Minibinder design against a halobacterial DUF488 protein

The target is a DUF488 domain-containing protein from Halobacteria, possibly one domain of it. The binder is a helical miniprotein of 63 residues.

Target sequence: MASDCPLHETHVTAIQRGLTGLPDGTTFVGAVRRPSRGVLSAVDENHPALAPPATVLDEFERRCEEFKMRGMCAEGAHNAAWEAEGVDGRYRAYVDGESEAQAAVTRLVERLRAGEELAVVCSAETARLRSHRTVLREILSDRL

Starting binder: SPDDAFMERVRELMERAFRIAEETGDEDEAYAYLLEIKQGLSKELKRRFNELQQAFAQKYLGN

Here is the predicted structure of the unmutated complex.
């Protein structure tokens, strides 16, 4: 059953493999501050203002390395660090308080309301890794 | 058509970007450059851009 909602999400690996399952013509919209080659090659556009601020990302990355040094696997360390640094809440506060992020949100909402199919892409390579995509989707959906 | 003329110029720029990436090994710079061009395009031109990019990536980088 096809969904009526034009707002989707996906990840780089699914795009690279042609396995997104998304409607033809879906625009892949990156929300990454420091995009990898994988992101740069896979997306149709990128909005760094819709990524967490560099300070939040740096603190998250430091915590992730601390957890790995304590013996956690990469996925476990990533998700635990995301939780421990409160990234979801800090990201929401950032978007709410930053005019460039608000402008980007507004433009994406207008495109979604006009019927454009958009899929949000973050730096998380799989669905098992937490990223700000969950909060960003909530923000966009709340304004549709 | 104006879109066809534009895409022919895109082809030239894109081929140069991938040749440089092949010679230098700096794929990140090439993809960042190409994304700057792509993200301002209409949906149809983005589709054509993506098809061309995939072909050149395979030709010059083996992807």
């Amino acid at each position: 059953m096809a969904s009526d909602c034009p707002l989707h999400e996906t990840h780089v690996t699914a795009i690279q493999r042609g396995l997104t399952g998304l409607p033809d013509g879906t625009t892949f919209v990156g929300a990454v501050r420091r995009p990898s080659r994988g992101v740069l090659s896979a997306v149709d556009e990128n909005h760094p203002a819709l990524a967490p601020p560099a300070t939040v990302l740096d603190e998250f990355e430091r915590r992730c390395e601390e957890f790995k040094m304590r013996g956690m696997c990469a996925e476990g360390a990533h998700n635990a660090a995301w939780e421990a640094e409160g990234v979801d809440g800090r990201y929401r506060a950032y978007v709410d308080g930053e005019s460039e992020a608000q402008a980007a949100v507004t433009r994406l909402v207008e495109r979604l309301r006009a019927g454009e199919e958009l899929a949000v892409v973050c730096s998380a390579e799989t669905a098992r890794l937490r990223s700000h995509r969950t909060v960003l989707r909530e923000i966009l959906s709340d304004r549709l | 058509s104006p879109d066809d003329a534009f895409m022919e110029r895109v082809r030239e720029l894109m081929e140069r970007a991938f040749r440089i990436a092949e010679e230098t090994g700096d794929e990140d710079e090439a993809y960042a450059y190409l994304l700057e061009i792509k993200q301002g395009l209409s949906k149809e031109l983005k589709r054509r851009f993506n098809e061309l990019q995939q072909a050149f990536a395979q030709k010059y980088l083996g992807n």

The site comprises the target's Gly25 to Thr27 and a stretch from Arg34 to Asn46, which runs from a loop through a short helix into a strand. The binder faces it with its second and third helices. All structures and mutation effects here come from computational prediction, not measurement. Each round mutates the working design, meaning the best binder so far.

Round 1. With Ala32→Val and Lys46→Arg in place, the binder is predicted to underperform the starting design. Val32 rests on the target's Leu40, as alanine did. Arg46 trades the lysine's salt bridge with target Glu45 for one with Asp44 and adds hydrogen bonds to Thr27 and the Gly25 backbone, while binder Asp28 leaves target Arg37. The new polar contacts bring no net benefit, and both mutations are dropped.

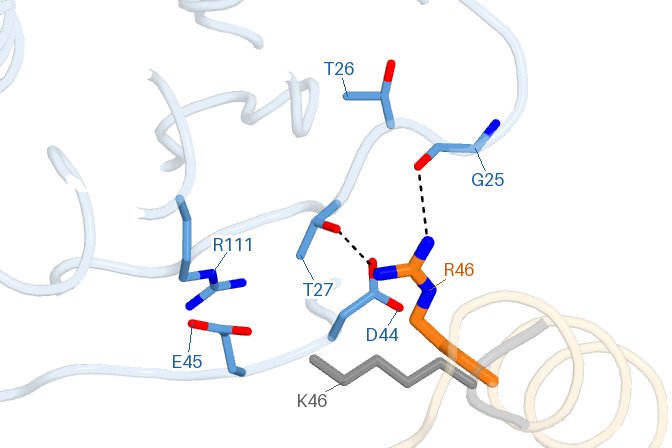
Lys46→Arg near target Gly25, Thr27, Asp44 and Glu45, with the old side chain gray, the new one orange and target residues blue. The close-ups each come from a single predicted structure, whose polar contacts are dashed; some don't hold up in repeat predictions, and the text doesn't count them.

Round 2. Gln53→Leu with Asn63→Gln gives a predicted gain in binding. Gln53 hydrogen-bonded to the target's Ser41 backbone, whereas Leu53 packs against Leu40 and Ser41, plausibly extending a nonpolar patch. Position 63 goes from grazing target Arg37 to no stable contact. The pose also shifts: binder Glu27 and Asp28 leave Arg37, Tyr31 and Ala32 reach target Pro35, and Tyr31 meets Ser36. Both mutations enter the working design.

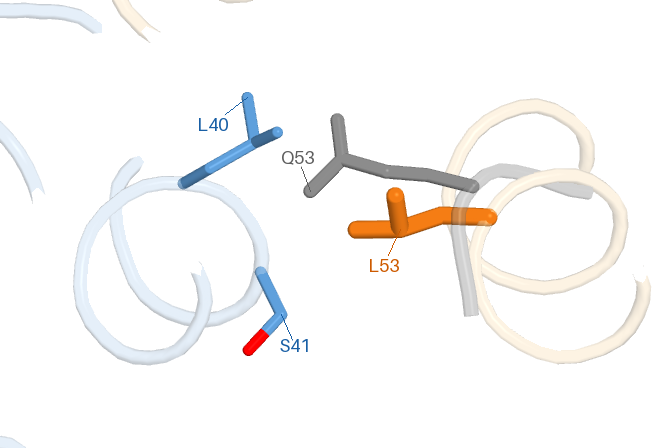
Gln53→Leu beside target Leu40 and Ser41, with the old binder laid onto the new pose.

Round 3. Leu35→Phe is predicted to weaken binding sharply. The leucine sits among the target's Pro35, Leu40, Val43 and Asn46, and with phenylalanine there the binder cannot be placed reliably. A rigid aromatic ring may not fit this space. Leu35 stays.

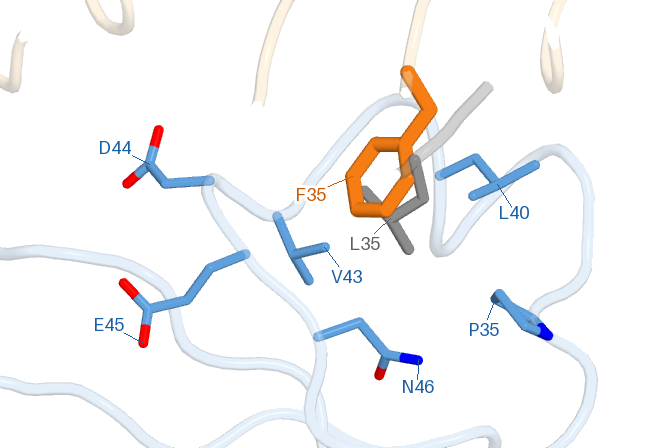
Leu35→Phe among target Pro35, Leu40, Val43 and Asn46.

Round 4. When Leu35→His and Lys38→Leu are introduced, the modelled complex is far weaker. No dependable pose emerges. Histidine brings a polar ring to a largely nonpolar spot, and leucine cannot replace the hydrogen bonds from Lys38 to the backbone of target Leu40, Ser41 and Val43. Either could be responsible, and neither is kept.

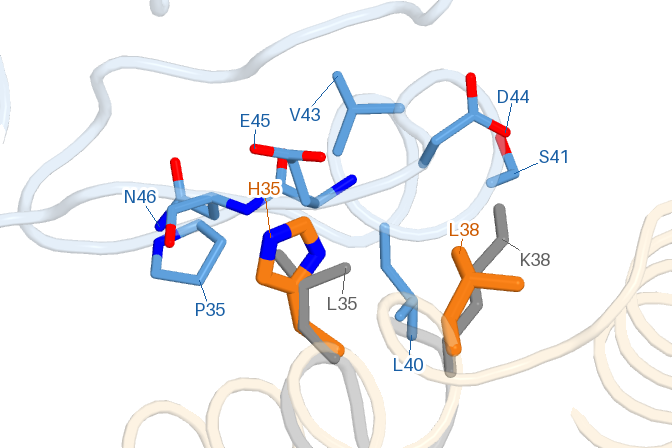
Leu35→His and Lys38→Leu near target Pro35, Leu40, Ser41 and Val43, laid onto the earlier pose.

Round 5. For Leu35→Glu with Lys46→Ala, the computed result is weaker binding. Glu35 still touches target Pro35 and Leu40 and hydrogen-bonds to Asn46, but loses Val43. Ala46 retains the contact with target Asp44. Binder Lys43 picks up target Gly25 and Thr27, while Tyr31 and Ala32 come away from Pro35. Partly burying a carboxylate may cost more than its hydrogen bond returns. The pair is discarded.

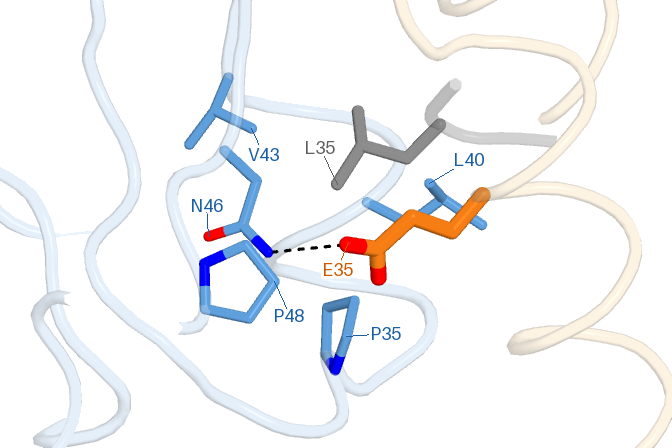
Leu35→Glu among target Pro35, Leu40, Val43 and Asn46.

Round 6. Introduced into the working design, Lys38→Leu and Leu53→Tyr produce a large predicted loss. The binder's position becomes uncertain. The lysine's backbone hydrogen bonds are again removed, and tyrosine puts a bulkier group where Leu53 lay against target Leu40 and Ser41. Both are set aside.

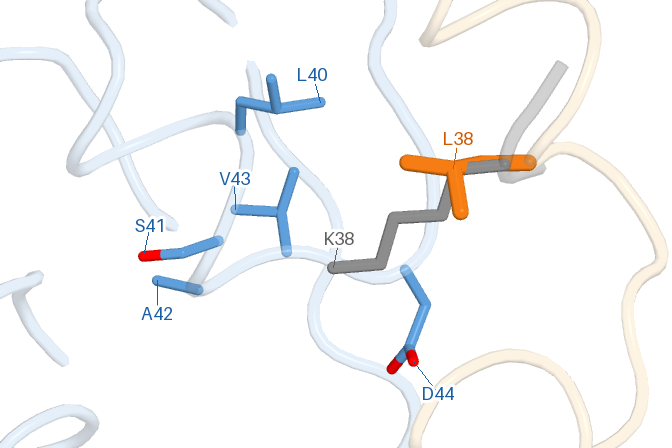
Lys38→Leu near target Leu40, Ser41 and Val43, laid onto the earlier pose.

Round 7. With Leu34→Gln and Phe49→Glu in place, the binder is expected to fall far behind the working design. Both original side chains press against the target's Leu40, and the variant has no reliable pose. Polar replacements probably strip that leucine of its nonpolar cover and may also loosen the binder's core. Neither is retained.

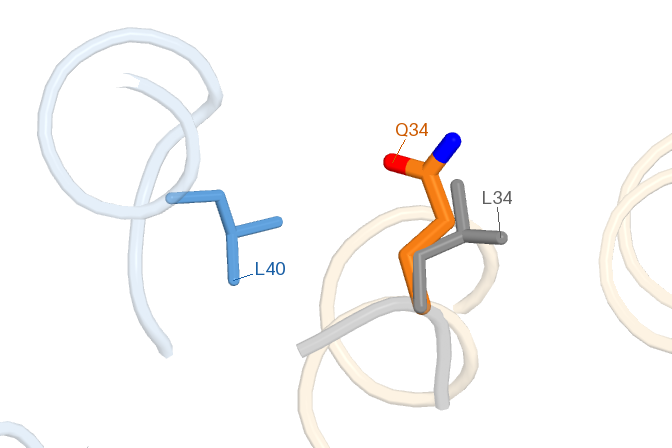
Leu34→Gln beside target Leu40.

Round 8. Lys38→Gln on its own causes a steep drop in predicted binding. No convincing pose remains. The lysine's ammonium group presumably serves the backbone carbonyls of target Leu40, Ser41 and Val43, at the end of the short helix, where positive charge is favorable. Glutamine can donate hydrogen bonds, but it is shorter and neutral. Lys38 stays.

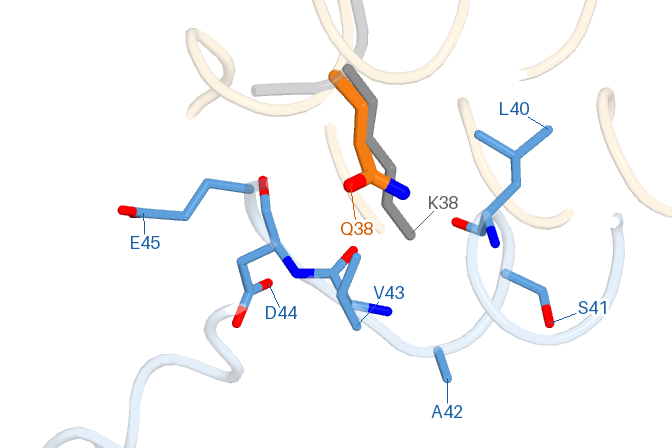
Lys38→Gln near target Leu40, Ser41 and Val43, laid onto the earlier pose.

Round 9. Leu35→Met together with Ala57→Gly improves predicted binding. Met35 keeps the leucine's contacts with target Pro35, Leu40, Val43 and Asn46 and also reaches Glu45, while Gly57 only brushes Arg37, where alanine packed. Binder Lys43 gains a hydrogen bond to the target's Thr26 backbone and a salt bridge with Asp44, and Ala32 leaves Pro35. A flexible nonpolar chain may suit position 35, though its contribution is not isolated. Both mutations are carried forward.

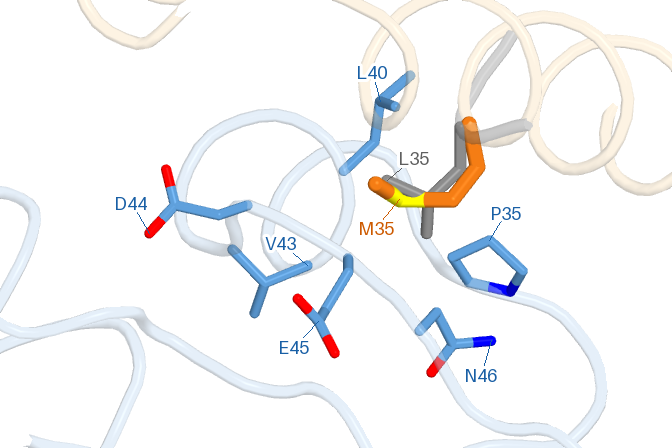
Leu35→Met among target Pro35, Leu40, Val43, Glu45 and Asn46.

Round 10. When Gly40→Pro is introduced, the predicted complex is much weaker. The glycine has no lasting contact with the target, yet the variant cannot be docked with confidence. Proline may distort the second helix just beyond binder Lys38 and Gln39. Gly40 stays.

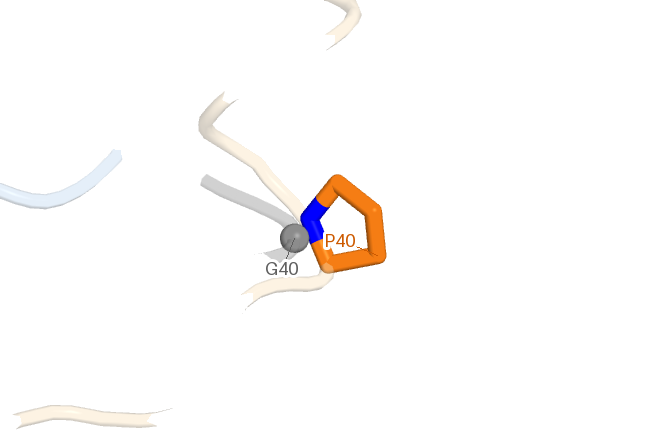
Gly40→Pro, with no target residue close enough to be drawn.

Round 11. The computed outcome for Leu34→Trp with Lys38→Val is far weaker binding. The pose is left unresolved. Tryptophan may crowd target Leu40, but valine's inability to hydrogen-bond to the target backbone could explain the result by itself, given round 8. Both are dropped.

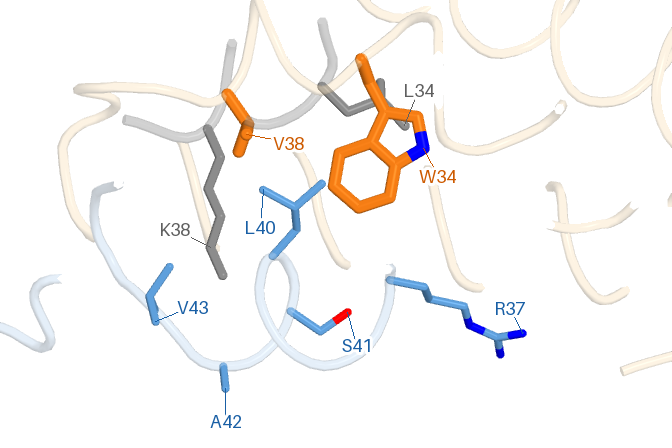
Leu34→Trp and Lys38→Val near target Arg37, Leu40, Ser41 and Val43.

Round 12. In the working design, Lys43→Asn produces a large loss in modelled binding. The lysine reached the target's Thr26 backbone and Asp44, whereas asparagine holds no consistent contact, and binder Met35 slips off target Pro35. Length and positive charge both seem useful at this edge of the site. Lys43 is retained.

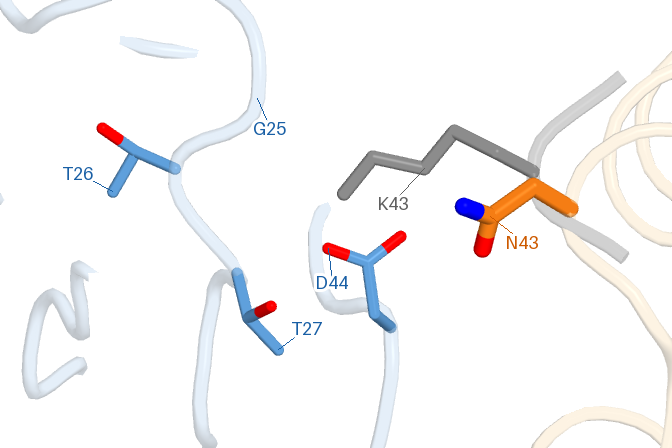
Lys43→Asn near target Gly25, Thr26, Thr27 and Asp44.

Round 13. Carrying Gln39→His and Gln54→His, the binder is predicted to do much worse than the working design. Its placement is unreliable. Gln39 lay against target Glu45 and hydrogen-bonded to the Asn46 backbone, a geometry histidine may not reproduce. Gln54 only skimmed target Arg37, so position 39 is the likelier cause. Neither change is kept.

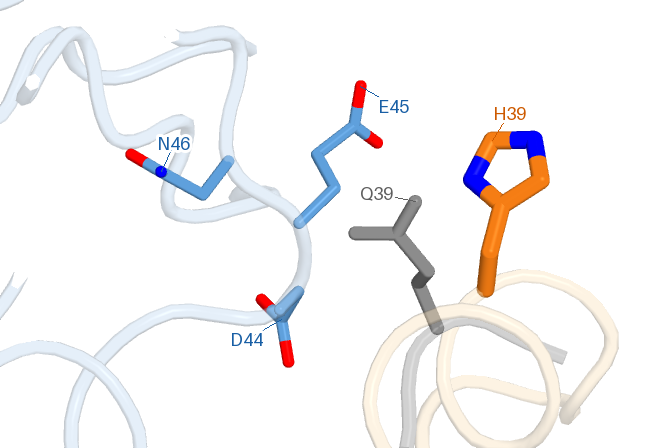
Gln39→His beside target Asp44, Glu45 and Asn46.

Round 14. Phe49→Met with Leu53→Asp greatly weakens predicted binding. Both original residues touch target Leu40, with Leu53 also on Ser41, and the variant finds no settled pose. Aspartate puts a charge against a nonpolar surface, and methionine may fill the ring's space poorly. The pair is discarded.

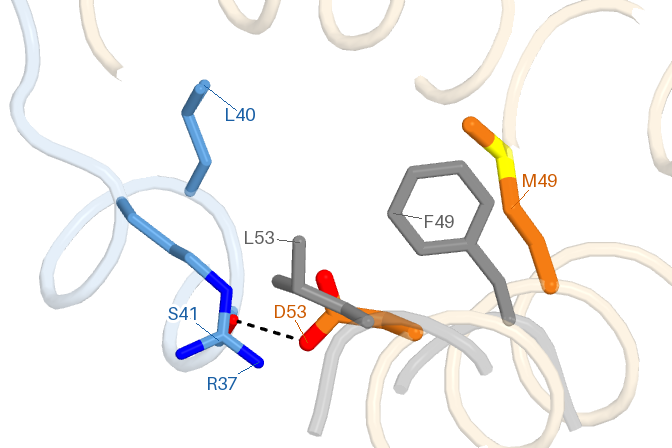
Phe49→Met and Leu53→Asp near target Arg37, Leu40 and Ser41.

Round 15. Once Leu34→Phe and Gln39→Leu are introduced, the complex is expected to be far weaker. No trustworthy pose is found. Phenylalanine adds bulk beside target Leu40, and leucine lacks the amide that bonded to the target's Asn46 backbone. The effects cannot be separated, and both mutations are dropped.

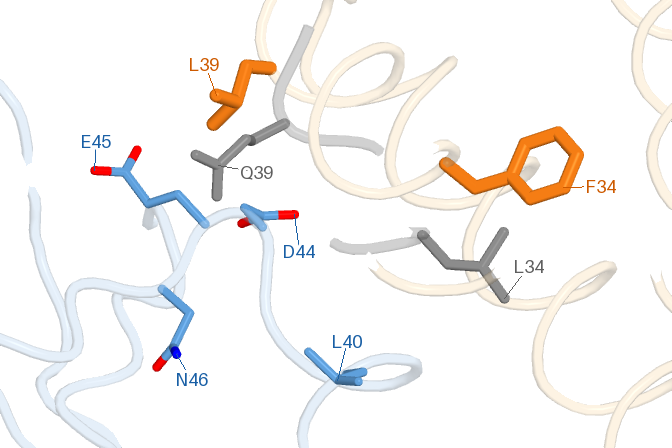
Leu34→Phe and Gln39→Leu near target Leu40, Glu45 and Asn46.

Round 16. Computed binding for Glu29→Met with Phe49→Tyr is much weaker. Position 29 loses a marginal contact with target Arg34, and Tyr49 still packs against Leu40. Elsewhere, binder Met35 leaves target Pro35, and Lys43 releases Thr26 and Asp44. The added hydroxyl may nudge the helices, but the local contacts do not explain so large a loss. Neither mutation is adopted.

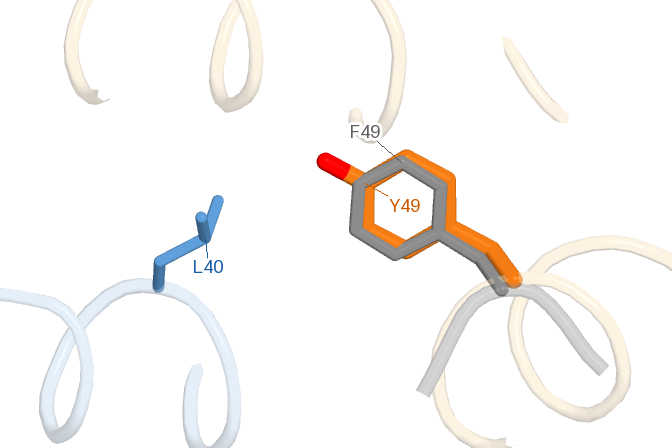
Phe49→Tyr beside target Leu40.

Round 17. Introduced into the working design, Phe56→Leu produces a predicted gain. Neither side chain has a persistent target contact, so the effect is probably indirect, perhaps through packing within the binder. Binder Gln63 gains a hydrogen bond to target Arg37. Lys43 gives up target Thr26 and Asp44 and bonds to the Gly25 backbone, so its exact partners appear negotiable. Leu56 is kept.

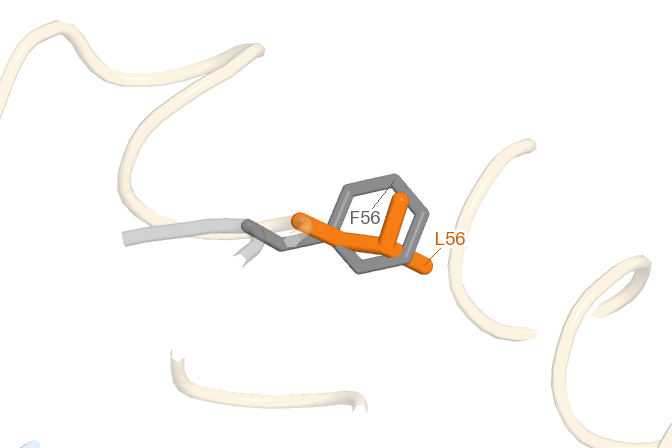
Phe56→Leu, with no target residue near enough to be drawn.

The best design overall combines Leu35→Met, Gln53→Leu, Phe56→Leu, Ala57→Gly and Asn63→Gln. It has a confidently modelled interface and is predicted to bind far better than the starting design.

Final binder: SPDDAFMERVRELMERAFRIAEETGDEDEAYAYLMEIKQGLSKELKRRFNELLQALGQKYLGQ

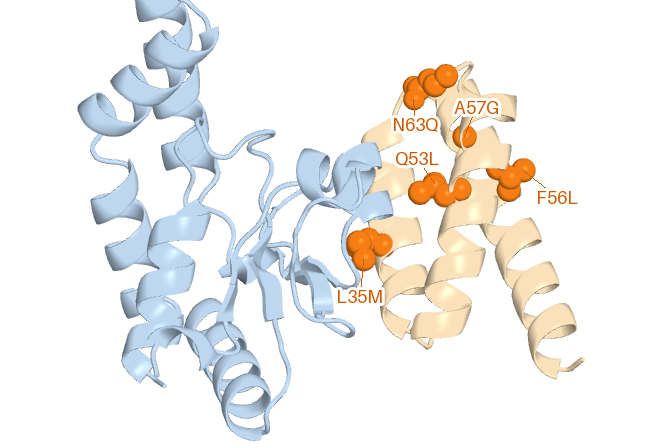
The final complex, with the target pale blue, the binder pale orange and side chains that differ from the start as orange spheres.

The predictions favor a nonpolar cradle around the target's Leu40, formed by binder Tyr31, Leu34, Met35, Phe49 and Leu53. Position 35 does best with a flexible aliphatic chain, methionine or leucine, that also reaches target Pro35 and Val43.

Around this cradle, they favor polar groups that meet the target's backbone. The clearest cases are lysine at binder position 38, facing target Leu40, Ser41 and Val43, and lysine at 43, reaching the Gly25–Thr26 loop. Glutamine at 39, facing target Asn46, has support only from paired mutations. At the rim of the final model, binder Asn50 bonds to the target's Ser41 backbone, Asp26 pairs with Arg34, and Gln63 meets Arg37.

The predictions disfavor shorter, neutral replacements for Lys38 or Lys43, phenylalanine at 35 and proline at 40. Paired mutations also suggest avoiding charged, polar or bulkier substitutes in the cradle around the target's Leu40.